Target, an (S)-ureidoglycine aminohydrolase cupin domain-containing protein from Gammaproteobacteria: MAQNIDSILNFAKLDTAIERYKLDTEKVLMGDPEQELQNHYSSDCEQFHAGVWQGDIGTWKVSYSEHEYCEILAGASKVTDKNGHSITVKTGDRFVIPAGFEGTWEVLDNCRKVYVIFESNAQ

Starting minibinder, 89 residues: SIEEIAKKYPGRELYPGPTAEQVIEQIDNSPDMKPIVERDPKTGKLYVMAAPGKSSDPYLVIRLQLLKKKLEKAKSQEEVEKLLEEAGQ

This is the structural model for those sequences.
């Protein structure tokens, strides 16, 4: 299938539905955070995804089977690994969470980010 | 067997041979949990349960919404079962 200018997706011009959800209570360590997700694009093979995420103040357990590029658009979060070491990410920060990471995500100030997600379908 | 499956996932509810509508309802009620799909080798029946995955919650939501769209378009129970087996891999 040929691609052209009409195939290019500008997030600002898309009418992507917002998915709003809360996490299973066993994952939540602090607060009662709601999350919002607009997944603007998934490749046909479903290995590549891009969109926008927003989370309310709270802390929850995370694990990543996927690689995730993140750019923080607003607010701030703190990411802590299983050894208790942390980083704080804030507006303008760009980072990658590699596959296999486990720890906690804490939203310090309502956090909004662009993501790119990759996970190979290969077993 | 069902007994072996239940031992692997204690406290989880098992559903035999679900319809597309039943799975869509589970996704809508548990958007951050992965379906686990098991086939009883004795009877060949599929059983489905929701369980935590090893993926981030946004990524589970993405995959489950993609699965939901495919289930809405499925035209046979055979197609539904293929989609569930692929999703439970």

The site spans target strands bearing Tyr21, Leu37, His49 and Tyr115, a stretch around Asp24 and Lys27, and the Ser63–Glu66 loop. The binder meets it with loops and its third helix. All structures and binding outcomes here are computed predictions, never measured. Each round modifies the current lead, initially the starting design. Replaced residues are the binder's, and the partners they touch are the target's.

What does p.Asp57Phe/p.Val61Gln/p.Leu66Asn do? On the third helix, Asp57 forms a salt bridge with target Lys27, Val61 rests on Tyr21 and Leu37, and Leu66 meets Ser42 and Glu46. Predicted binding is weaker. Phe57 packs against Trp60, Gln61 keeps its partners and Asn66 hydrogen-bonds to Ser42. However, Lys27 loses its salt bridges to binder positions 57 and 32, a plausible cost.

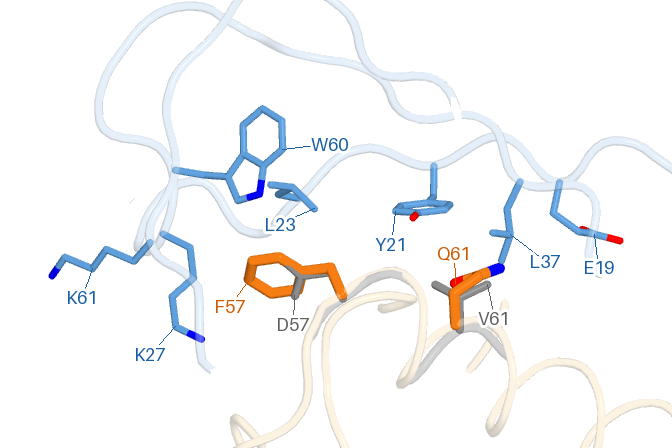
Close-up of p.Asp57Phe/p.Val61Gln near target Tyr21, Lys27 and Leu37, with old side chains gray, new ones orange and target residues blue. Here and below, any dashes link polar atoms that lie close in one sampled model; the text counts only contacts that most of the models share.

How does p.Glu13Lys/p.Asp32Asn fare? Both sit in loops: Glu13 has no steady partner, while Asp32 touches target Leu23, Asp24's backbone and Lys27. Predicted affinity is higher, and this becomes the current lead. Asn32 trades those contacts for a hydrogen bond to Lys22's backbone, and Lys13 stays unengaged. The contacts do not explain the gain, though shedding negative charge might suit this acidic target.

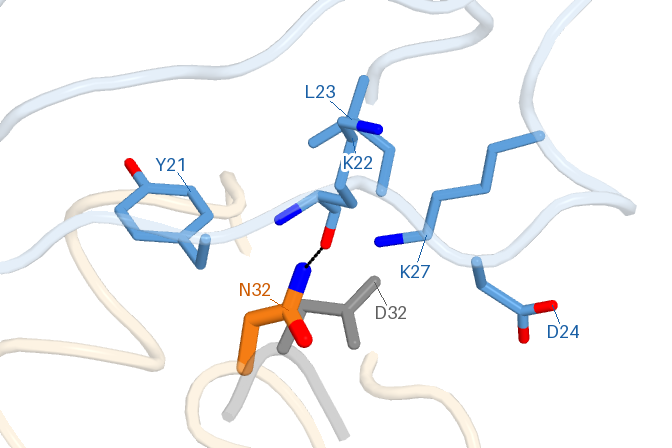
The p.Asp32Asn replacement beside target Lys22, Asp24 and Lys27.

What follows from p.Lys54Arg/p.Arg63Phe? Loop residue Lys54 hydrogen-bonds through its backbone to target Ser63, and the binder's Arg63 grazes Glu119. The pair is predicted to diminish binding. Arg54 keeps that bond and pairs with Ser65's backbone, while Phe63 finds no steady partner. Removing a positive charge near Glu119 may contribute.

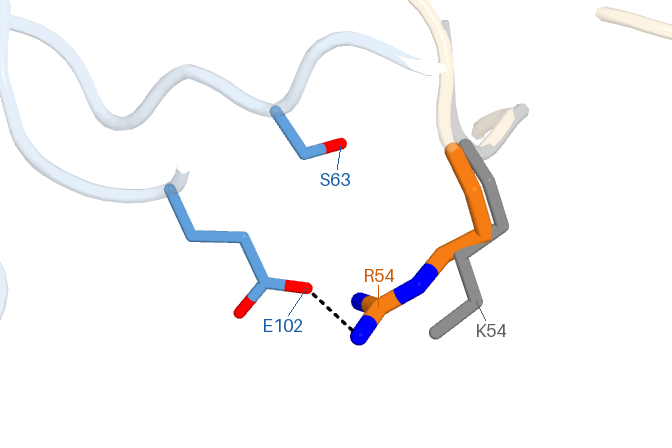
The p.Lys54Arg replacement with target Ser63 and Glu102.

What happens with p.Pro16Ala/p.Asn32Asp/p.Pro58Glu? Loop residue Pro16 has no stable contact, Asn32 bonds to target Lys22's backbone, and Pro58, early in the third helix, lies against Leu37 and Trp53. Predicted binding is far weaker. The variant has no reliable placement on the target, so contacts cannot identify a cause.

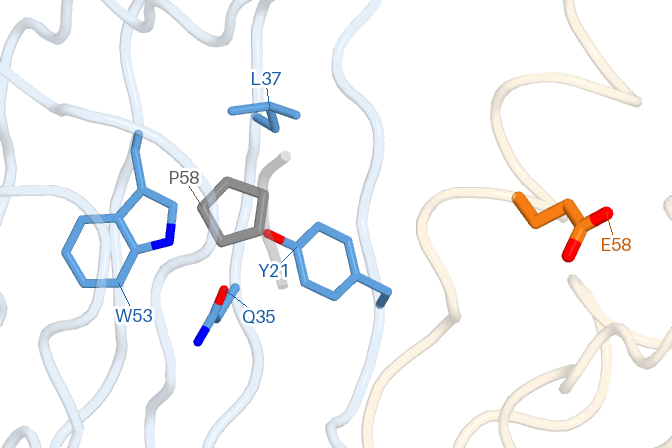
The p.Pro58Glu replacement, overlaid on the earlier pose, near target Leu37 and Trp53.

How about p.Asn32Asp/p.Ile62Thr? Asn32 holds target Lys22's backbone, and helical Ile62 nestles among Leu37, Asn39, His49 and Tyr115. Predicted affinity is much lower, again without a trustworthy pose. A smaller, polar threonine may fill that partly hydrophobic patch poorly, although this round does not isolate it.

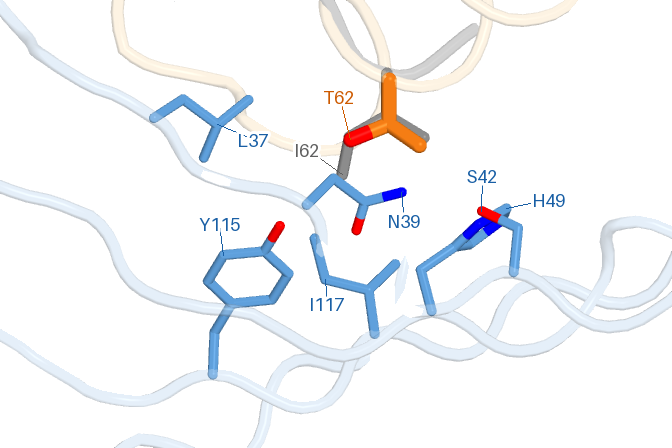
The p.Ile62Thr replacement, overlaid on the earlier pose, among target Leu37, Asn39, His49 and Tyr115.

Where does p.Ser56Glu/p.Asp57Ser/p.Leu60Met/p.Leu66Gln lead? Ser56, just before the helix, hydrogen-bonds to target Ser63 and Glu66. Asp57 pairs with Lys27, Leu60 brushes it, and Leu66 contacts Ser42 and Glu46. The set is predicted to diminish binding sharply. Glu56 lands by Lys27 and the like-charged Asp24, while Ser57 takes over contacts with Tyr64 and Glu66. Met60 is unengaged and Gln66 touches only Glu46. The segment appears to slip out of register, breaking bonds to target Ser63 and Ser65.

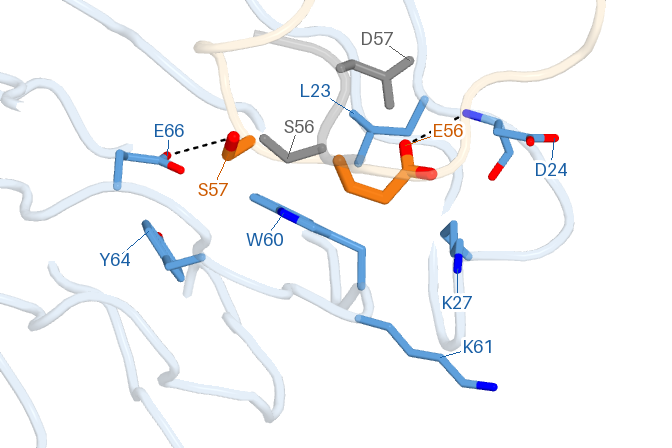
The p.Ser56Glu/p.Asp57Ser replacements, with the old binder overlaid on the new pose, near target Asp24, Lys27 and Glu66.

What comes of p.Asn32Asp/p.Ile36Tyr/p.Lys54Gly/p.Pro58Glu? Asn32 bonds to target Lys22's backbone, strand residue Ile36 has no steady contact, Lys54's backbone holds Ser63, and Pro58 touches Leu37 and Trp53. Predicted binding is stronger, making this the current lead. Asp32 regains Lys27, Gly54's backbone engages Ser63 and Ser65, and Tyr36 remains unengaged. Glu58 forms a salt bridge with Lys113 despite nearby Glu68. These charge pairs probably help, yet Asp32 and Glu58 also appeared in the fourth round, so their effect seems to depend on context.

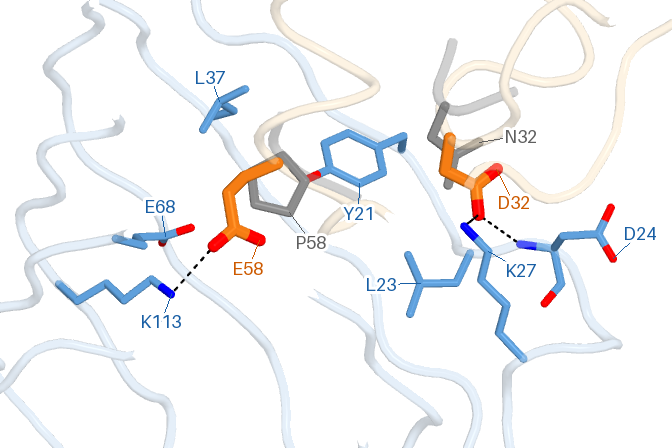
The p.Asn32Asp/p.Pro58Glu replacements with target Lys27, Glu68 and Lys113.

What is the effect of p.Asp57Gly/p.Val61Ser? Asp57 now engages target Leu23, Lys27 and Trp60, while Val61 covers Tyr21 and Leu37. Predicted affinity falls steeply. Gly57 only skims the surface, Ser61 retains just Tyr21, and binder Glu58 also leaves Leu37. Losing a salt bridge and hydrophobic cover is the likely reason, and glycine may loosen the helix.

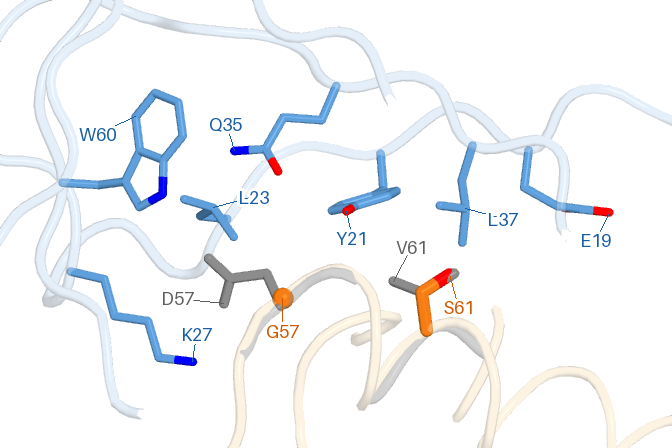
The p.Asp57Gly/p.Val61Ser replacements near target Tyr21, Lys27, Leu37 and Trp60.

How does p.Asp32Pro/p.Pro52Arg/p.Tyr59Thr compare? Asp32 holds target Asp24's backbone and Lys27, and loop residue Pro52 grazes Glu26. Helical Tyr59 lies across His49, Glu66, Ile117 and Glu119, hydrogen-bonding to the last. Predicted binding is weaker. Arg52 gains salt bridges to Asp24 and Glu26, but Pro32 touches only Tyr21 and Thr59 only Glu66. The new charge pairs apparently cannot offset the lost ring and aspartate.

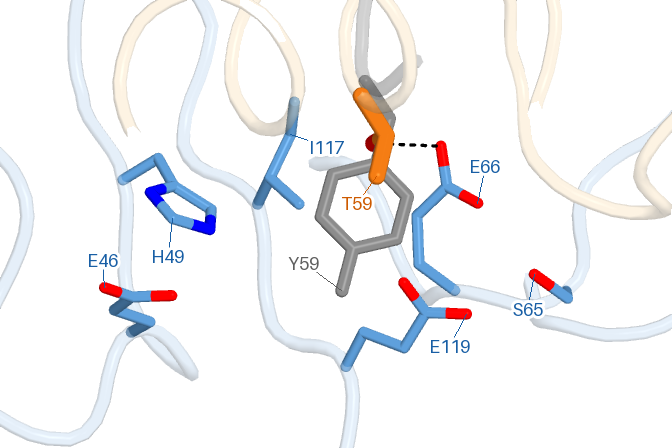
The p.Tyr59Thr replacement with target His49, Glu66, Ile117 and Glu119.

What changes with p.Ser55Asp/p.Glu58Asp/p.Leu66Val/p.Lys70Arg? Loop residue Ser55 hydrogen-bonds to target Ser65, and Glu58 reaches Leu37, Glu68 and Lys113. Farther along the helix, Leu66 touches Glu46 and Lys70 pairs with its charge. Together they are predicted to diminish binding greatly. Val66 and Arg70 retain Glu46, but Asp55 loses its hydrogen bond. The shorter Asp58 keeps Lys113 while giving up packing and sitting near both Glu66 and Glu68, which suggests repulsion.

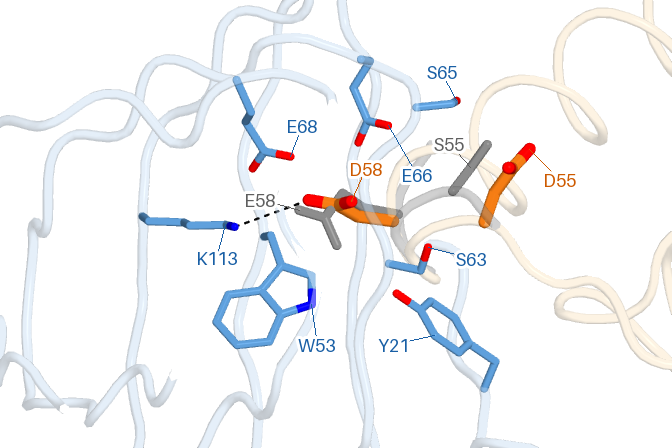
The p.Ser55Asp/p.Glu58Asp replacements near target Ser65, Glu66, Glu68 and Lys113.

What does p.Ile62Val/p.Leu66Lys bring? Ile62 fills the patch of target Leu37, Asn39, His49 and Tyr115, and Leu66 rests on Glu46. Predicted affinity is lower. Lys66 adds a hydrogen bond to Ser42, but Val62, one carbon smaller, no longer reaches Leu37 or Tyr115. As with threonine, underfilling is a reasonable inference.

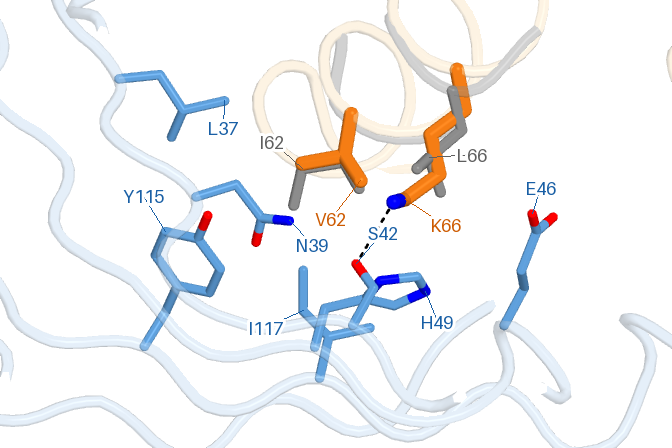
The p.Ile62Val/p.Leu66Lys replacements with target Leu37, Ser42, Glu46 and Tyr115.

What results from p.Pro16Ala/p.Pro35Leu/p.Met49Leu? Pro16 lies in a loop and the others in strands, none steadily touching the target. The trio is predicted to boost binding and becomes the current lead. The new residues also stay off the interface, though binder Glu58 now packs against target Trp53. An indirect effect on the fold is possible, as leucine suits a strand better than proline.

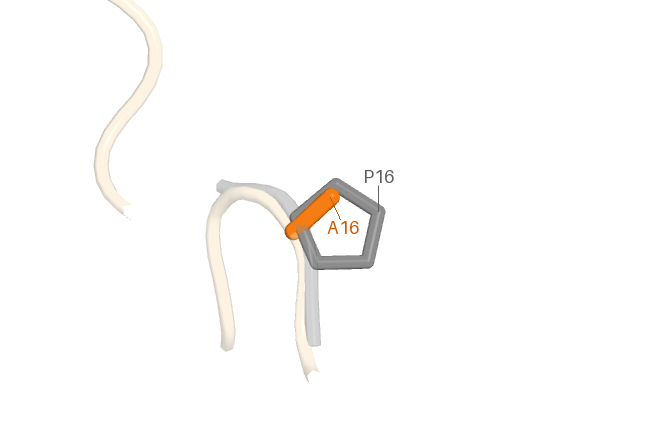
The p.Pro16Ala replacement, with no target residue near enough to draw.

How does p.Tyr9Arg/p.Ser55Asp turn out? Loop residue Tyr9 leans on target Glu26, and Ser55 bonds to Ser65. Predicted binding is much weaker. Arg9 hardly reaches Glu26, while Asp55 keeps the bond but brings negative charge close to Glu66. Binder Ser56 and Tyr59 lose hydrogen bonds to Glu68 and Glu119. Both Asp55 variants fare poorly, hinting that this acidic region disfavors another carboxylate.

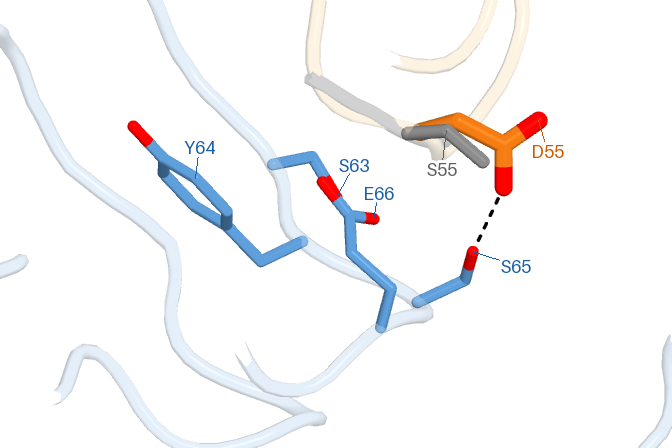
The p.Ser55Asp replacement beside target Ser63, Tyr64, Ser65 and Glu66.

And p.Arg12His/p.Tyr59Thr/p.Val61Asn/p.Leu66His? Loop residue Arg12 forms a salt bridge with target Asp24, and Tyr59 spans His49, Glu66, Ile117 and Glu119. Val61 covers Tyr21 and Leu37, and Leu66 meets Ser42 and Glu46. Predicted affinity drops markedly. His12 offers Asp24 only a hydrogen bond, Thr59 again reaches just Glu66, and Asn61 puts an amide against hydrophobic partners. These changes probably outweigh His66's hydrogen bond to Ser42 and a new salt bridge from binder Arg63 to Glu119.

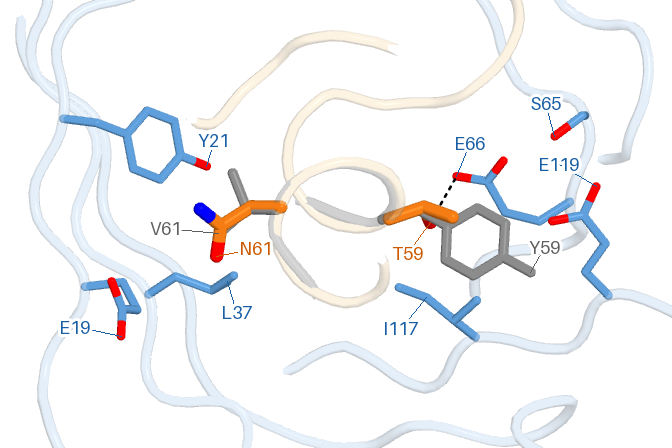
The p.Tyr59Thr/p.Val61Asn replacements near target Tyr21, Leu37, Glu66 and Ile117.

What about p.Arg12Asn/p.Asp32Tyr? Arg12 pairs with target Asp24, and Asp32 holds that residue's backbone as well as Lys27. Predicted binding is weaker. Asn12 has no steady partner, and Tyr32 merely rests on Lys22, Leu23 and Asp24. That packing seems a poor exchange for the salt bridges.

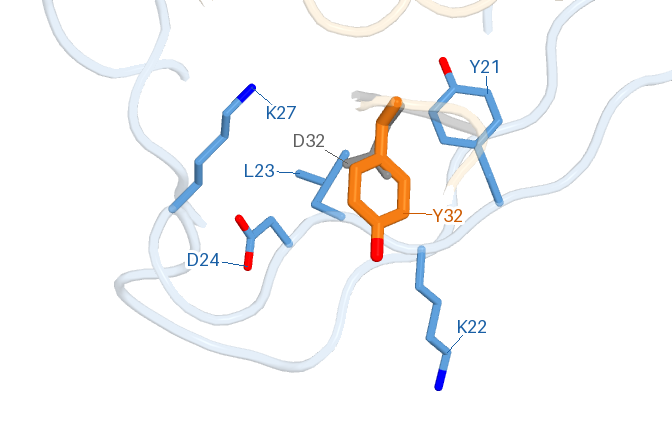
The p.Asp32Tyr replacement with target Lys22, Leu23, Asp24 and Lys27.

How does the design respond to p.Pro31Met/p.Asp32Lys/p.Gly53Thr/p.Glu58Lys? In the loops, Pro31 sits on target Tyr21, Asp32 pairs with Lys27, and Gly53 grazes Ser63. Helical Glu58 pairs with Lys113. The combination is predicted to diminish binding substantially. Met31 and Thr53 make only glancing contact. Lys32 pairs with Asp24, which loses binder Arg12, and Lys58 pairs with Glu68 but faces the like-charged Lys113. The charge reversals may simply trade away better partnerships.

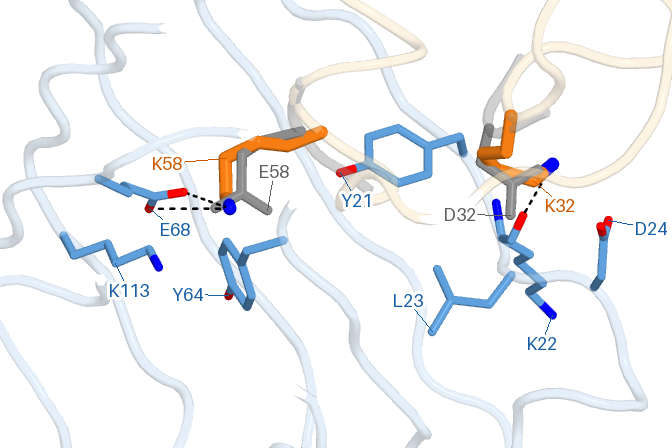
The p.Asp32Lys/p.Glu58Lys replacements near target Asp24, Glu68 and Lys113.

The best design comes from the twelfth round, with far stronger predicted binding than the start. It carries p.Glu13Lys/p.Pro16Ala/p.Pro35Leu/p.Ile36Tyr/p.Met49Leu/p.Lys54Gly/p.Pro58Glu, so all three residues introduced in the fourth round coexist in a confidently modelled interface.

Final sequence: SIEEIAKKYPGRKLYAGPTAEQVIEQIDNSPDMKLYVERDPKTGKLYVLAAPGGSSDEYLVIRLQLLKKKLEKAKSQEEVEKLLEEAGQ

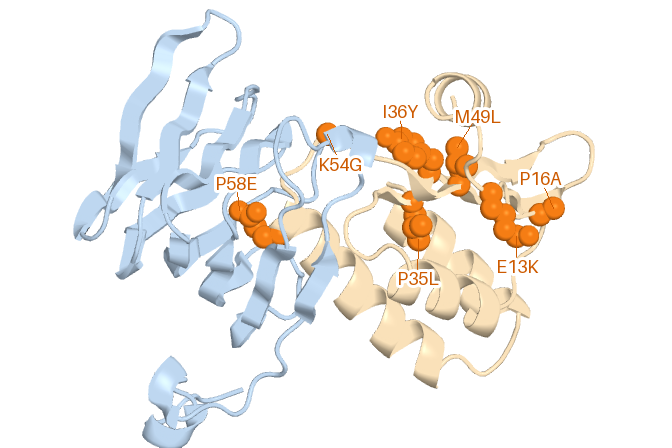
The final complex, target pale blue and binder pale orange, with side chains that differ from the start as orange spheres.

Because replacements came in groups, preferences at single positions remain inferences. On the binder's third helix, the predictions favor an aromatic Tyr59 across target His49 and Ile117, a hydrophobic Val61 on Tyr21 and Leu37, and a full-sized Ile62 against Tyr115. Leu66 and Lys70 meet target Glu46. They also favor matched charges: binder Asp57 and, in this setting, Asp32 for target Lys27, a long Glu58 for Lys113, and Arg12 for Asp24. Beside the target's Ser63–Glu66 loop, backbone bonds from Gly54 and small, neutral serines at 55 and 56 fit well. The predictions argue against acids at those serines, shrinking the helix's packing residues or making them polar, and reversing the charges at binder positions 32 and 58 together.